# Nanobody substitutions against a Vibrio EAL domain protein

One lysine on a helix of the target meets two tyrosines, a phenylalanine and an aspartate from the starting nanobody. Lysine suits such mixed company because its long hydrocarbon stem ends in a positive charge. The target is an EAL domain-containing protein from Vibrio, possibly just one domain of it.

Target sequence: MKVTYNTVDDPVQELVEIDPDGWAFIKYDGFIFKGVYQPIFDRAGRIVAYEGLARITDMDGAVISPEEYLKPIRQNHKGLMLFFLITGKVHFINFSKFSSGSVSLFVNAPPCVFNTLGNISGAIEQLLIRLKMLGIPRESVVYEIMEDSNSEMSLMAQGIENLKQVNIRVALDDFGSMHCDMTRVKRHQVDIVKIDKTLIQNAEENKAQLLEVIEYCRSKNIKIVAEGIETHEQKAQMMKLGIDFFQGYFMGRPTPAKTIIPK

Starting nanobody: DVQLVESGGGLVQAGGSLRLSCAASGFTFSRYYDYWGRQAPGKGREWVSGIYSVGGGMAYASSVKGRFTISRDNAKNTLYLQMNNLKPEDTALYYCARFVFLSGLKDRDYWGQGTQVTVSS

Backbone model:
Amino acid sequence: MKVTYNTVDDPVQELVEIDPDGWAFIKYDGFIFKGVYQPIFDRAGRIVAYEGLARITDMDGAVISPEEYLKPIRQNHKGLMLFFLITGKVHFINFSKFSSGSVSLFVNAPPCVFNTLGNISGAIEQLLIRLKMLGIPRESVVYEIMEDSNSEMSLMAQGIENLKQVNIRVALDDFGSMHCDMTRVKRHQVDIVKIDKTLIQNAEENKAQLLEVIEYCRSKNIKIVAEGIETHEQKAQMMKLGIDFFQGYFMGRPTPAKTIIPK
Amino acid sequence: DVQLVESGGGLVQAGGSLRLSCAASGFTFSRYYDYWGRQAPGKGREWVSGIYSVGGGMAYASSVKGRFTISRDNAKNTLYLQMNNLKPEDTALYYCARFVFLSGLKDRDYWGQGTQVTVSS
Repeated sequence: MKVTYNTVDDPVQELVEIDPDGWAFIKYDGFIFKGVYQPIFDRAGRIVAYEGLARITDMDGAVISPEEYLKPIRQNHKGLMLFFLITGKVHFINFSKFSSGSVSLFVNAPPCVFNTLGNISGAIEQLLIRLKMLGIPRESVVYEIMEDSNSEMSLMAQGIENLKQVNIRVALDDFGSMHCDMTRVKRHQVDIVKIDKTLIQNAEENKAQLLEVIEYCRSKNIKIVAEGIETHEQKAQMMKLGIDFFQGYFMGRPTPAKTIIPK
Repeated sequence: DVQLVESGGGLVQAGGSLRLSCAASGFTFSRYYDYWGRQAPGKGREWVSGIYSVGGGMAYASSVKGRFTISRDNAKNTLYLQMNNLKPEDTALYYCARFVFLSGLKDRDYWGQGTQVTVSS
């Protein structure tokens, strides 16, 4: 009797292809979606997590940034959900193969994902089943909130709370103004705040704002990642401010899964 | 009242095969995920393979893929693990589990007592 794999409430599973080295990718709508993974380090230089990033090419091999891919579908909830399902599937499969067990995975999620997780019956359960099927501990997963509007923030609250109740962490990615960032941090009880590179690159000009977000996060036991570290001096400045986690090209660039030693 | 009972373990030479069974009884929940785990002496629990309750998506840990096959007989309410090409590192207490969803975003694993598999070199 042959045993065949079937898709179960997972519309993108049948699209998954495996390259000759054993890594997942998806072809969809004239594009190829692959993953690259950027390490996040502690103060001792140990890798504590990877951020999964999409590598998108068209069928002619031209690279398309995730921003360029998402721009024409920004108002299309179905398109945004599908993008999340495609990239998430690629990242989870590859992470399940290269994970050391104590390392976390950050996956970027648009605001409509959190609305779904909060308001669509069974959505959290399907997520938990998918993680069990891949052997991924829920505690190793971090959903990183993609850029959102002020009107979207209230719609996300139940989804963030539901993830907290099931021990899946949420990170706030900071692309906006510093005042909007404090409003977002205070409104949502996130587990992690990622400090945007623009604050870090101009740290002296932004020192009061950096100290404000750092002190608030410390008071709430919210972990902080300094992203976009490009120089030793930037890392040293952030270490002096009490930041313990670091990401950026100085520390390590995003790389394909095949360059990570599998366990 | 709910019960998971494993059987089929034993001593086997490296390269051999075993088939584990897990009989489930007393469950009234309609949404669940069945899986096999194992625990080697002095180590934590390791997920091995899982199957969704209806319509059957299957997944395997990389250490067992291609050697182990999970299956389910719904009429007998029984979960199986066919283990081929066994290696000494497969030696462990093997247990089945059922992951059940409850109201209020609660979830619960139910576990069997386990069946010992020992692979001699």

That lysine is Lys132. Numbering runs sequentially along each chain, without an antibody scheme. All structures and binding changes here are computational predictions, not laboratory observations. Each trial makes one substitution in the parent sequence, meaning the best design so far.

## L105Y

Leu105, in the binder's CDR3 loop, rests against target Ile124, Asn162 and Gln165. What does tyrosine do here?

Predicted affinity falls, and the parent sequence stays. The variant cannot be placed reliably, so crowding by the larger ring is only a possible explanation.

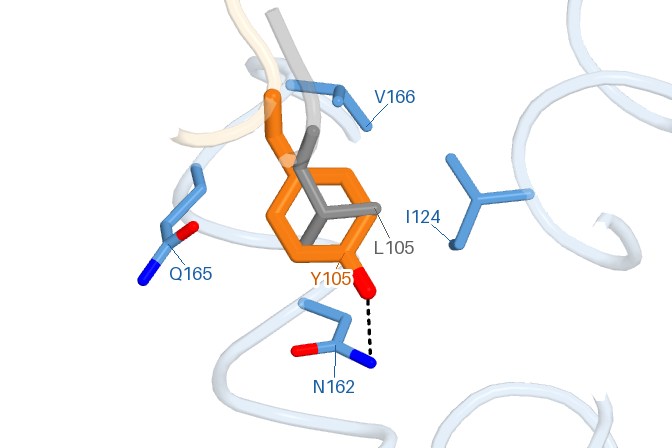
L105Y, with the old side chain in gray, the new one in orange, and target Ile124, Asn162, Gln165 and Val166 in blue. Throughout, dashed lines are the polar contacts of just the one model drawn; the discussion ignores those that don't recur across predictions.

## Y33D

Binder Tyr33, in CDR1, touches target Ile129, Lys132 and Met133 and hydrogen bonds to the Lys132 backbone. How does aspartate compare?

It is expected to reduce affinity sharply and is dropped. No dependable structure emerges, but a short, charged side chain probably covers this largely nonpolar patch poorly.

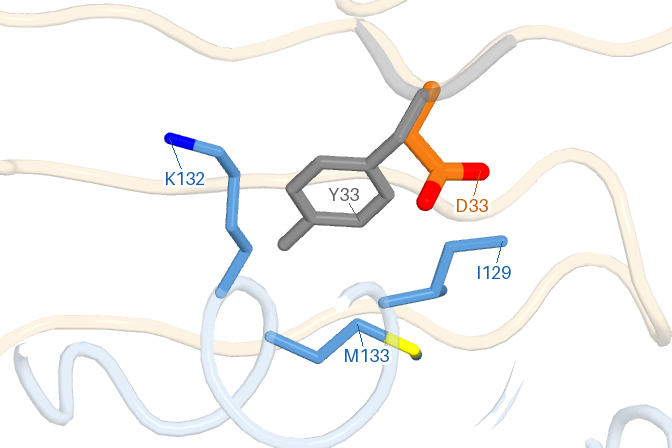
Y33D laid onto the earlier design's pose, beside target Ile129, Lys132 and Met133.

## G56S

Binder Gly56, in CDR2, only grazes target Asn6. What follows when it becomes serine?

Predicted affinity rises, and G56S enters the parent sequence. Ser56 has no lasting target contact. The nanobody shifts, losing its Arg31 salt bridge to target Glu125 and its Phe99 contact with target Leu128. These contacts do not explain the gain, though serine may restrict the loop's flexibility.

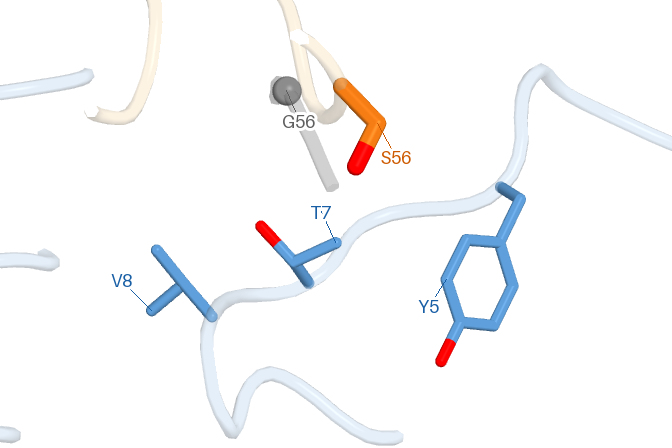
G56S with target Tyr5, Thr7 and Val8.

## F99L

Binder Phe99, in CDR3, now lies against target Lys132. Can leucine take its place?

The variant is a far poorer predicted binder, so Phe99 stays. Its binding geometry is uncertain, but the result suggests that being hydrophobic is not enough here.

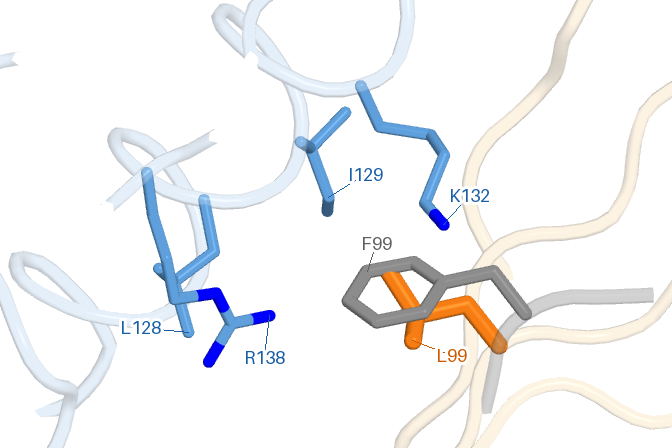
F99L with target Leu128, Ile129, Lys132 and Arg138.

## F99H

What if binder Phe99 instead becomes histidine, offering target Lys132 a different ring?

This too is predicted to impair binding severely, and it is set aside without a trustworthy pose. Taken with leucine, it suggests a need for a side chain that is large, flat and nonpolar all at once.

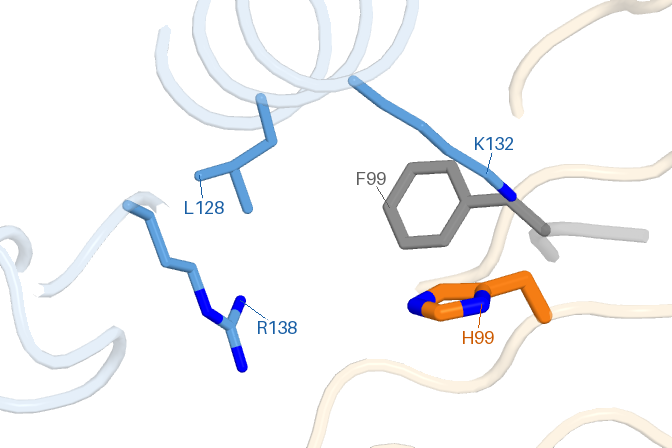
F99H with target Leu128, Lys132 and Arg138.

## D107E

Binder Asp107, in CDR3, forms a salt bridge with target Arg138. How does glutamate, with the same charge and one more carbon, fare?

Predicted affinity falls steeply, and aspartate remains. The new contacts cannot be read with confidence, but the charge may need to sit at a precise distance from the backbone.

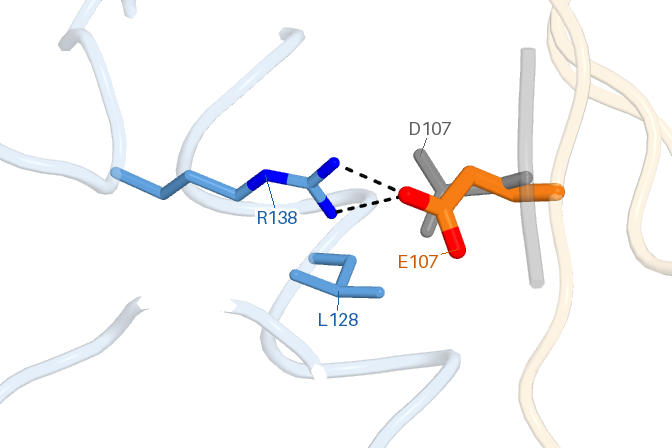
D107E with target Leu128 and Arg138.

## Y52S

Binder Tyr52, in CDR2, leans on target Val8, Ile129 and Met133. What happens when it shrinks to serine?

Predicted affinity is about the same, and the parent sequence stands. Ser52 holds no steady contact, and the nanobody moves. Its framework residue Trp47 loses a hydrogen bond to the target's Lys132 backbone and contact with Leu134 and Gly135. Meanwhile, binder Arg31 and Phe99 regain target Glu125 and Leu128, which may offset the losses.

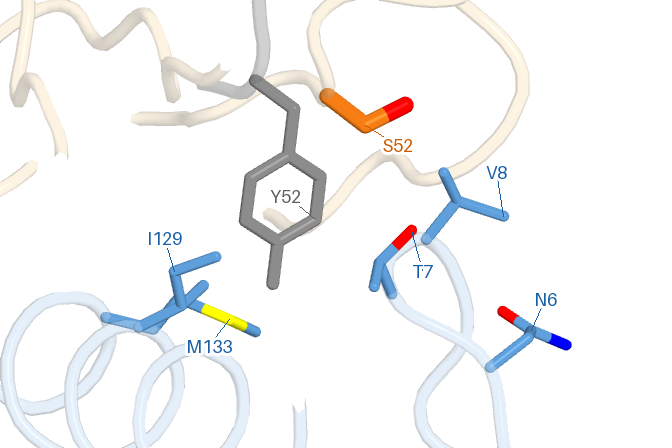
Y52S with target Val8, Ile129 and Met133.

## Y52M

How does methionine do in place of binder Tyr52, facing those same three hydrophobic target residues?

It is predicted to destabilize the complex greatly and is not kept. Met52 touches target Ile129 and Met133 but misses Val8. Although binder Phe99 regains target Leu128, binder Tyr33 loses Ile129 and Trp47 loses its hydrogen bond. Perhaps methionine disturbs its neighbours without allowing the compensating shift seen with serine.

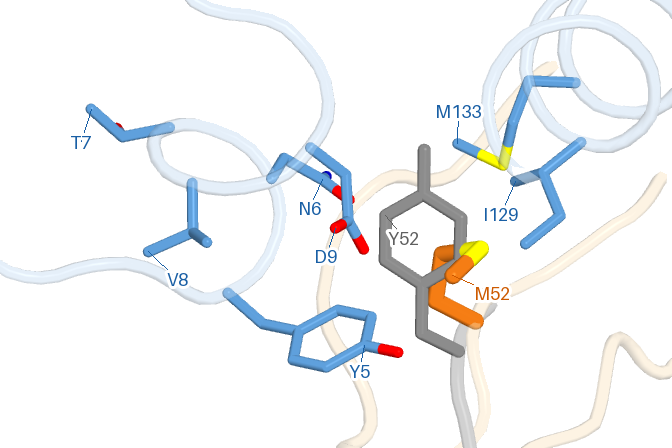
Y52M with target Val8, Ile129 and Met133.

## G55D

Binder Gly55, in CDR2, has no persistent target contact. What does an aspartate change?

It is expected to enhance affinity, and G55D joins G56S in the parent sequence. Asp55 touches target Thr4 in a shifted pose. Target Glu125 gains a salt bridge from binder Arg31 and a hydrogen bond from Tyr52, while binder Phe99 returns to target Leu128. Binder Trp47 gives up its hydrogen bond and its contacts with target Leu134 and Gly135. The benefit may come from this whole rearrangement.

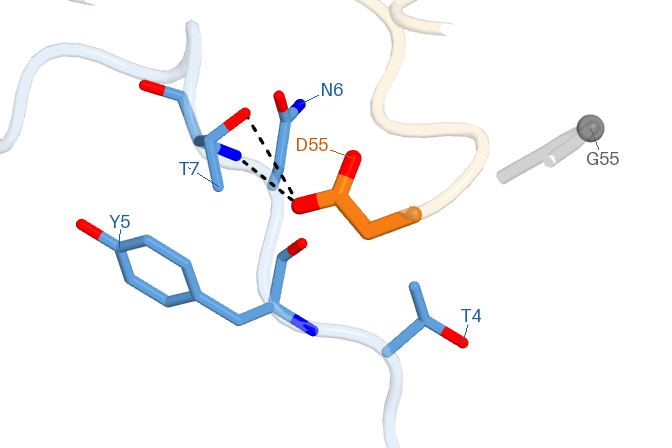
G55D, with the old binder laid onto the new pose, beside target Thr4, Tyr5, Asn6 and Thr7.

## R31K

Binder Arg31, in CDR1, pairs with target Glu125. Does it matter if lysine supplies the charge?

Predicted affinity hardly moves, so arginine stays. Lys31 keeps the salt bridge, although binder Tyr52 loses its hydrogen bond to the same glutamate. Either positive side chain seems to serve.

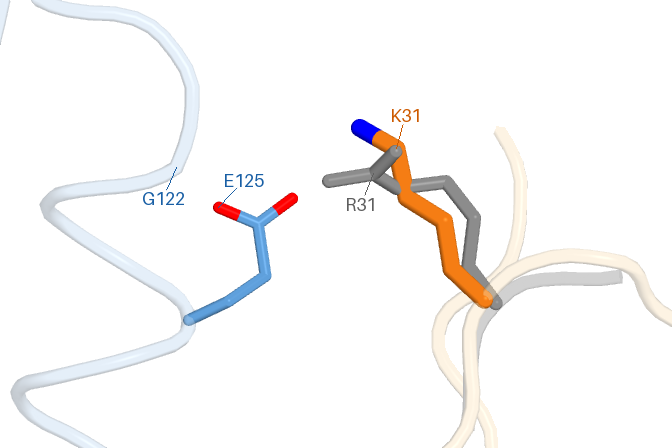
R31K with target Gly122 and Glu125.

## Y52T

In the current parent sequence, Tyr52 hydrogen bonds to target Glu125 and touches Ile129. What does threonine do there?

It is predicted to impair binding and is dropped. The nanobody repositions, and Thr52 touches only target Val8. Serine was tolerated in an earlier parent, where tyrosine lacked this hydrogen bond, so the ring may matter more in the present pose. The bond alone is an unlikely explanation, since R31K loses it at no clear cost.

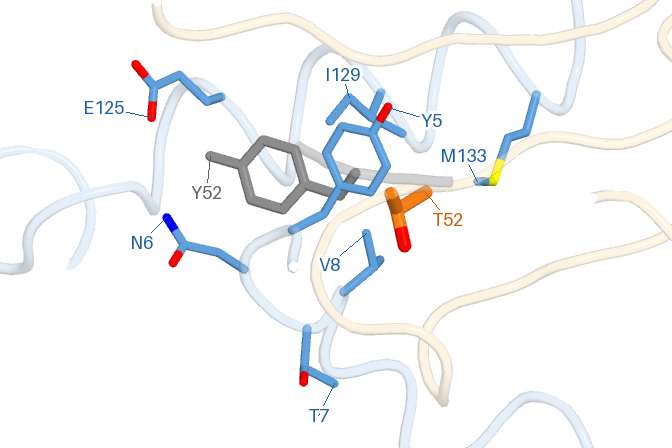
Y52T with target Val8, Glu125, Ile129 and Met133.

## S103K

Binder Ser103 sits in CDR3 without consistently touching the target. What is the effect of lysine?

The variant is a better predicted binder, and S103K is carried forward. Lys103 makes no lasting contact either, so direct contacts cannot explain the result. Loop shape or longer-range electrostatics might contribute.

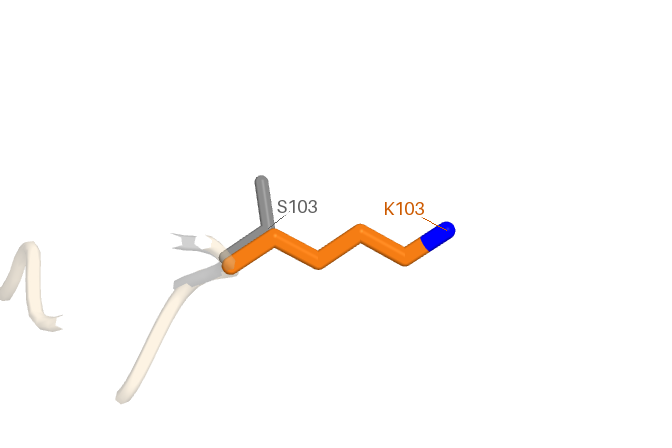
S103K, with no target residue close enough to be drawn.

## Y33F

Binder Tyr33 now rests only on target Ile129. What happens when phenylalanine replaces it, removing the hydroxyl?

Predicted affinity is essentially unchanged, and tyrosine is retained. Phe33 touches target Val8 and Ile129, and binder Phe99 also reaches Ile129. Alongside the aspartate trial, this suggests that the ring matters more than its hydroxyl.

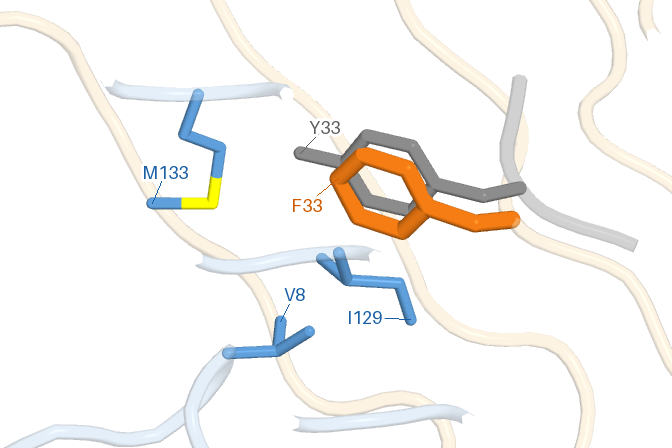
Y33F with target Val8, Ile129 and Met133.

## D55F

In this parent sequence, Asp55 just brushes target Val8. How does phenylalanine fare beside that nonpolar residue?

It is expected to reduce affinity, so Asp55 stays. Phe55 does settle against Val8, which leaves the loss unexplained by contacts. This loop position may prefer a small polar group to a bulky ring.

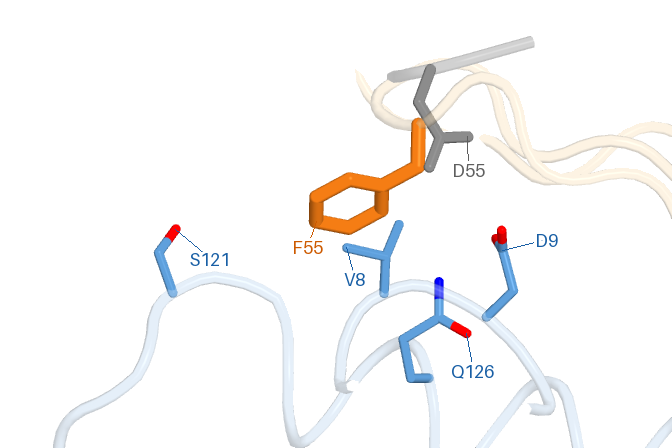
D55F with target Val8, Asp9, Ser121 and Gln126.

## D107Y

Binder Asp107 still forms its salt bridge with target Arg138. What if tyrosine faces the arginine instead?

The substitution is predicted to destabilize the complex greatly and is not adopted. Tyr107 hydrogen bonds to Arg138 and lies against it and target Val166, but the salt bridge is gone, the nanobody moves, and binder Tyr35 leaves target Lys132. Together with glutamate, this implies that both charge and short reach matter.

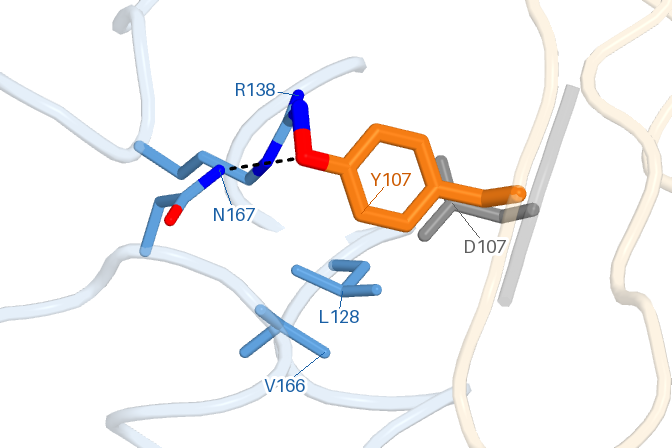
D107Y with target Leu128, Arg138, Val166 and Asn167.

## The final design and what this target wants

The best design of the series carries G55D, G56S and S103K. It is a far better predicted binder than the start, and its interface is modelled with confidence.

Final sequence: DVQLVESGGGLVQAGGSLRLSCAASGFTFSRYYDYWGRQAPGKGREWVSGIYSVDSGMAYASSVKGRFTISRDNAKNTLYLQMNNLKPEDTALYYCARFVFLKGLKDRDYWGQGTQVTVSS

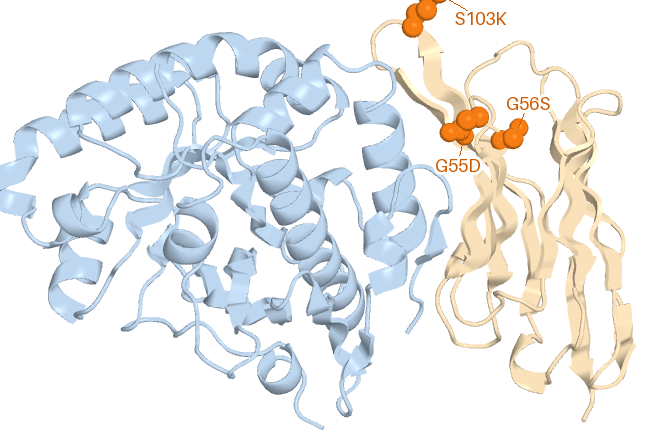
The final complex, with the target in pale blue, the binder in pale orange, and the side chains changed by G55D, G56S and S103K as orange spheres.

The predictions favor aromatic rings over the target's helical surface around Leu128, Ile129 and Lys132. Binder position 99 prefers phenylalanine, and position 33 accepts tyrosine or phenylalanine. Tyr52 suits the final pose, though its value appears to depend on context, and Leu105 lies against target Asn162 and Gln165. Binder Tyr35, Trp47 and Phe101 add packing but were not varied.

Around this core, the predictions favor matched charges: aspartate at binder position 107 for target Arg138, and arginine or lysine at 31 for target Glu125. Binder Asp109, also untested, pairs with target Lys132. Binder Asp55, Ser56 and Lys103 are favored despite making little direct contact.

The substitutions to avoid, by these predictions, are aspartate at 33, leucine or histidine at 99, glutamate or tyrosine at 107, methionine or threonine at 52, and the bulky rings tried at 55 and 105. Against this target, neither similar chemistry nor an added contact guarantees higher predicted affinity.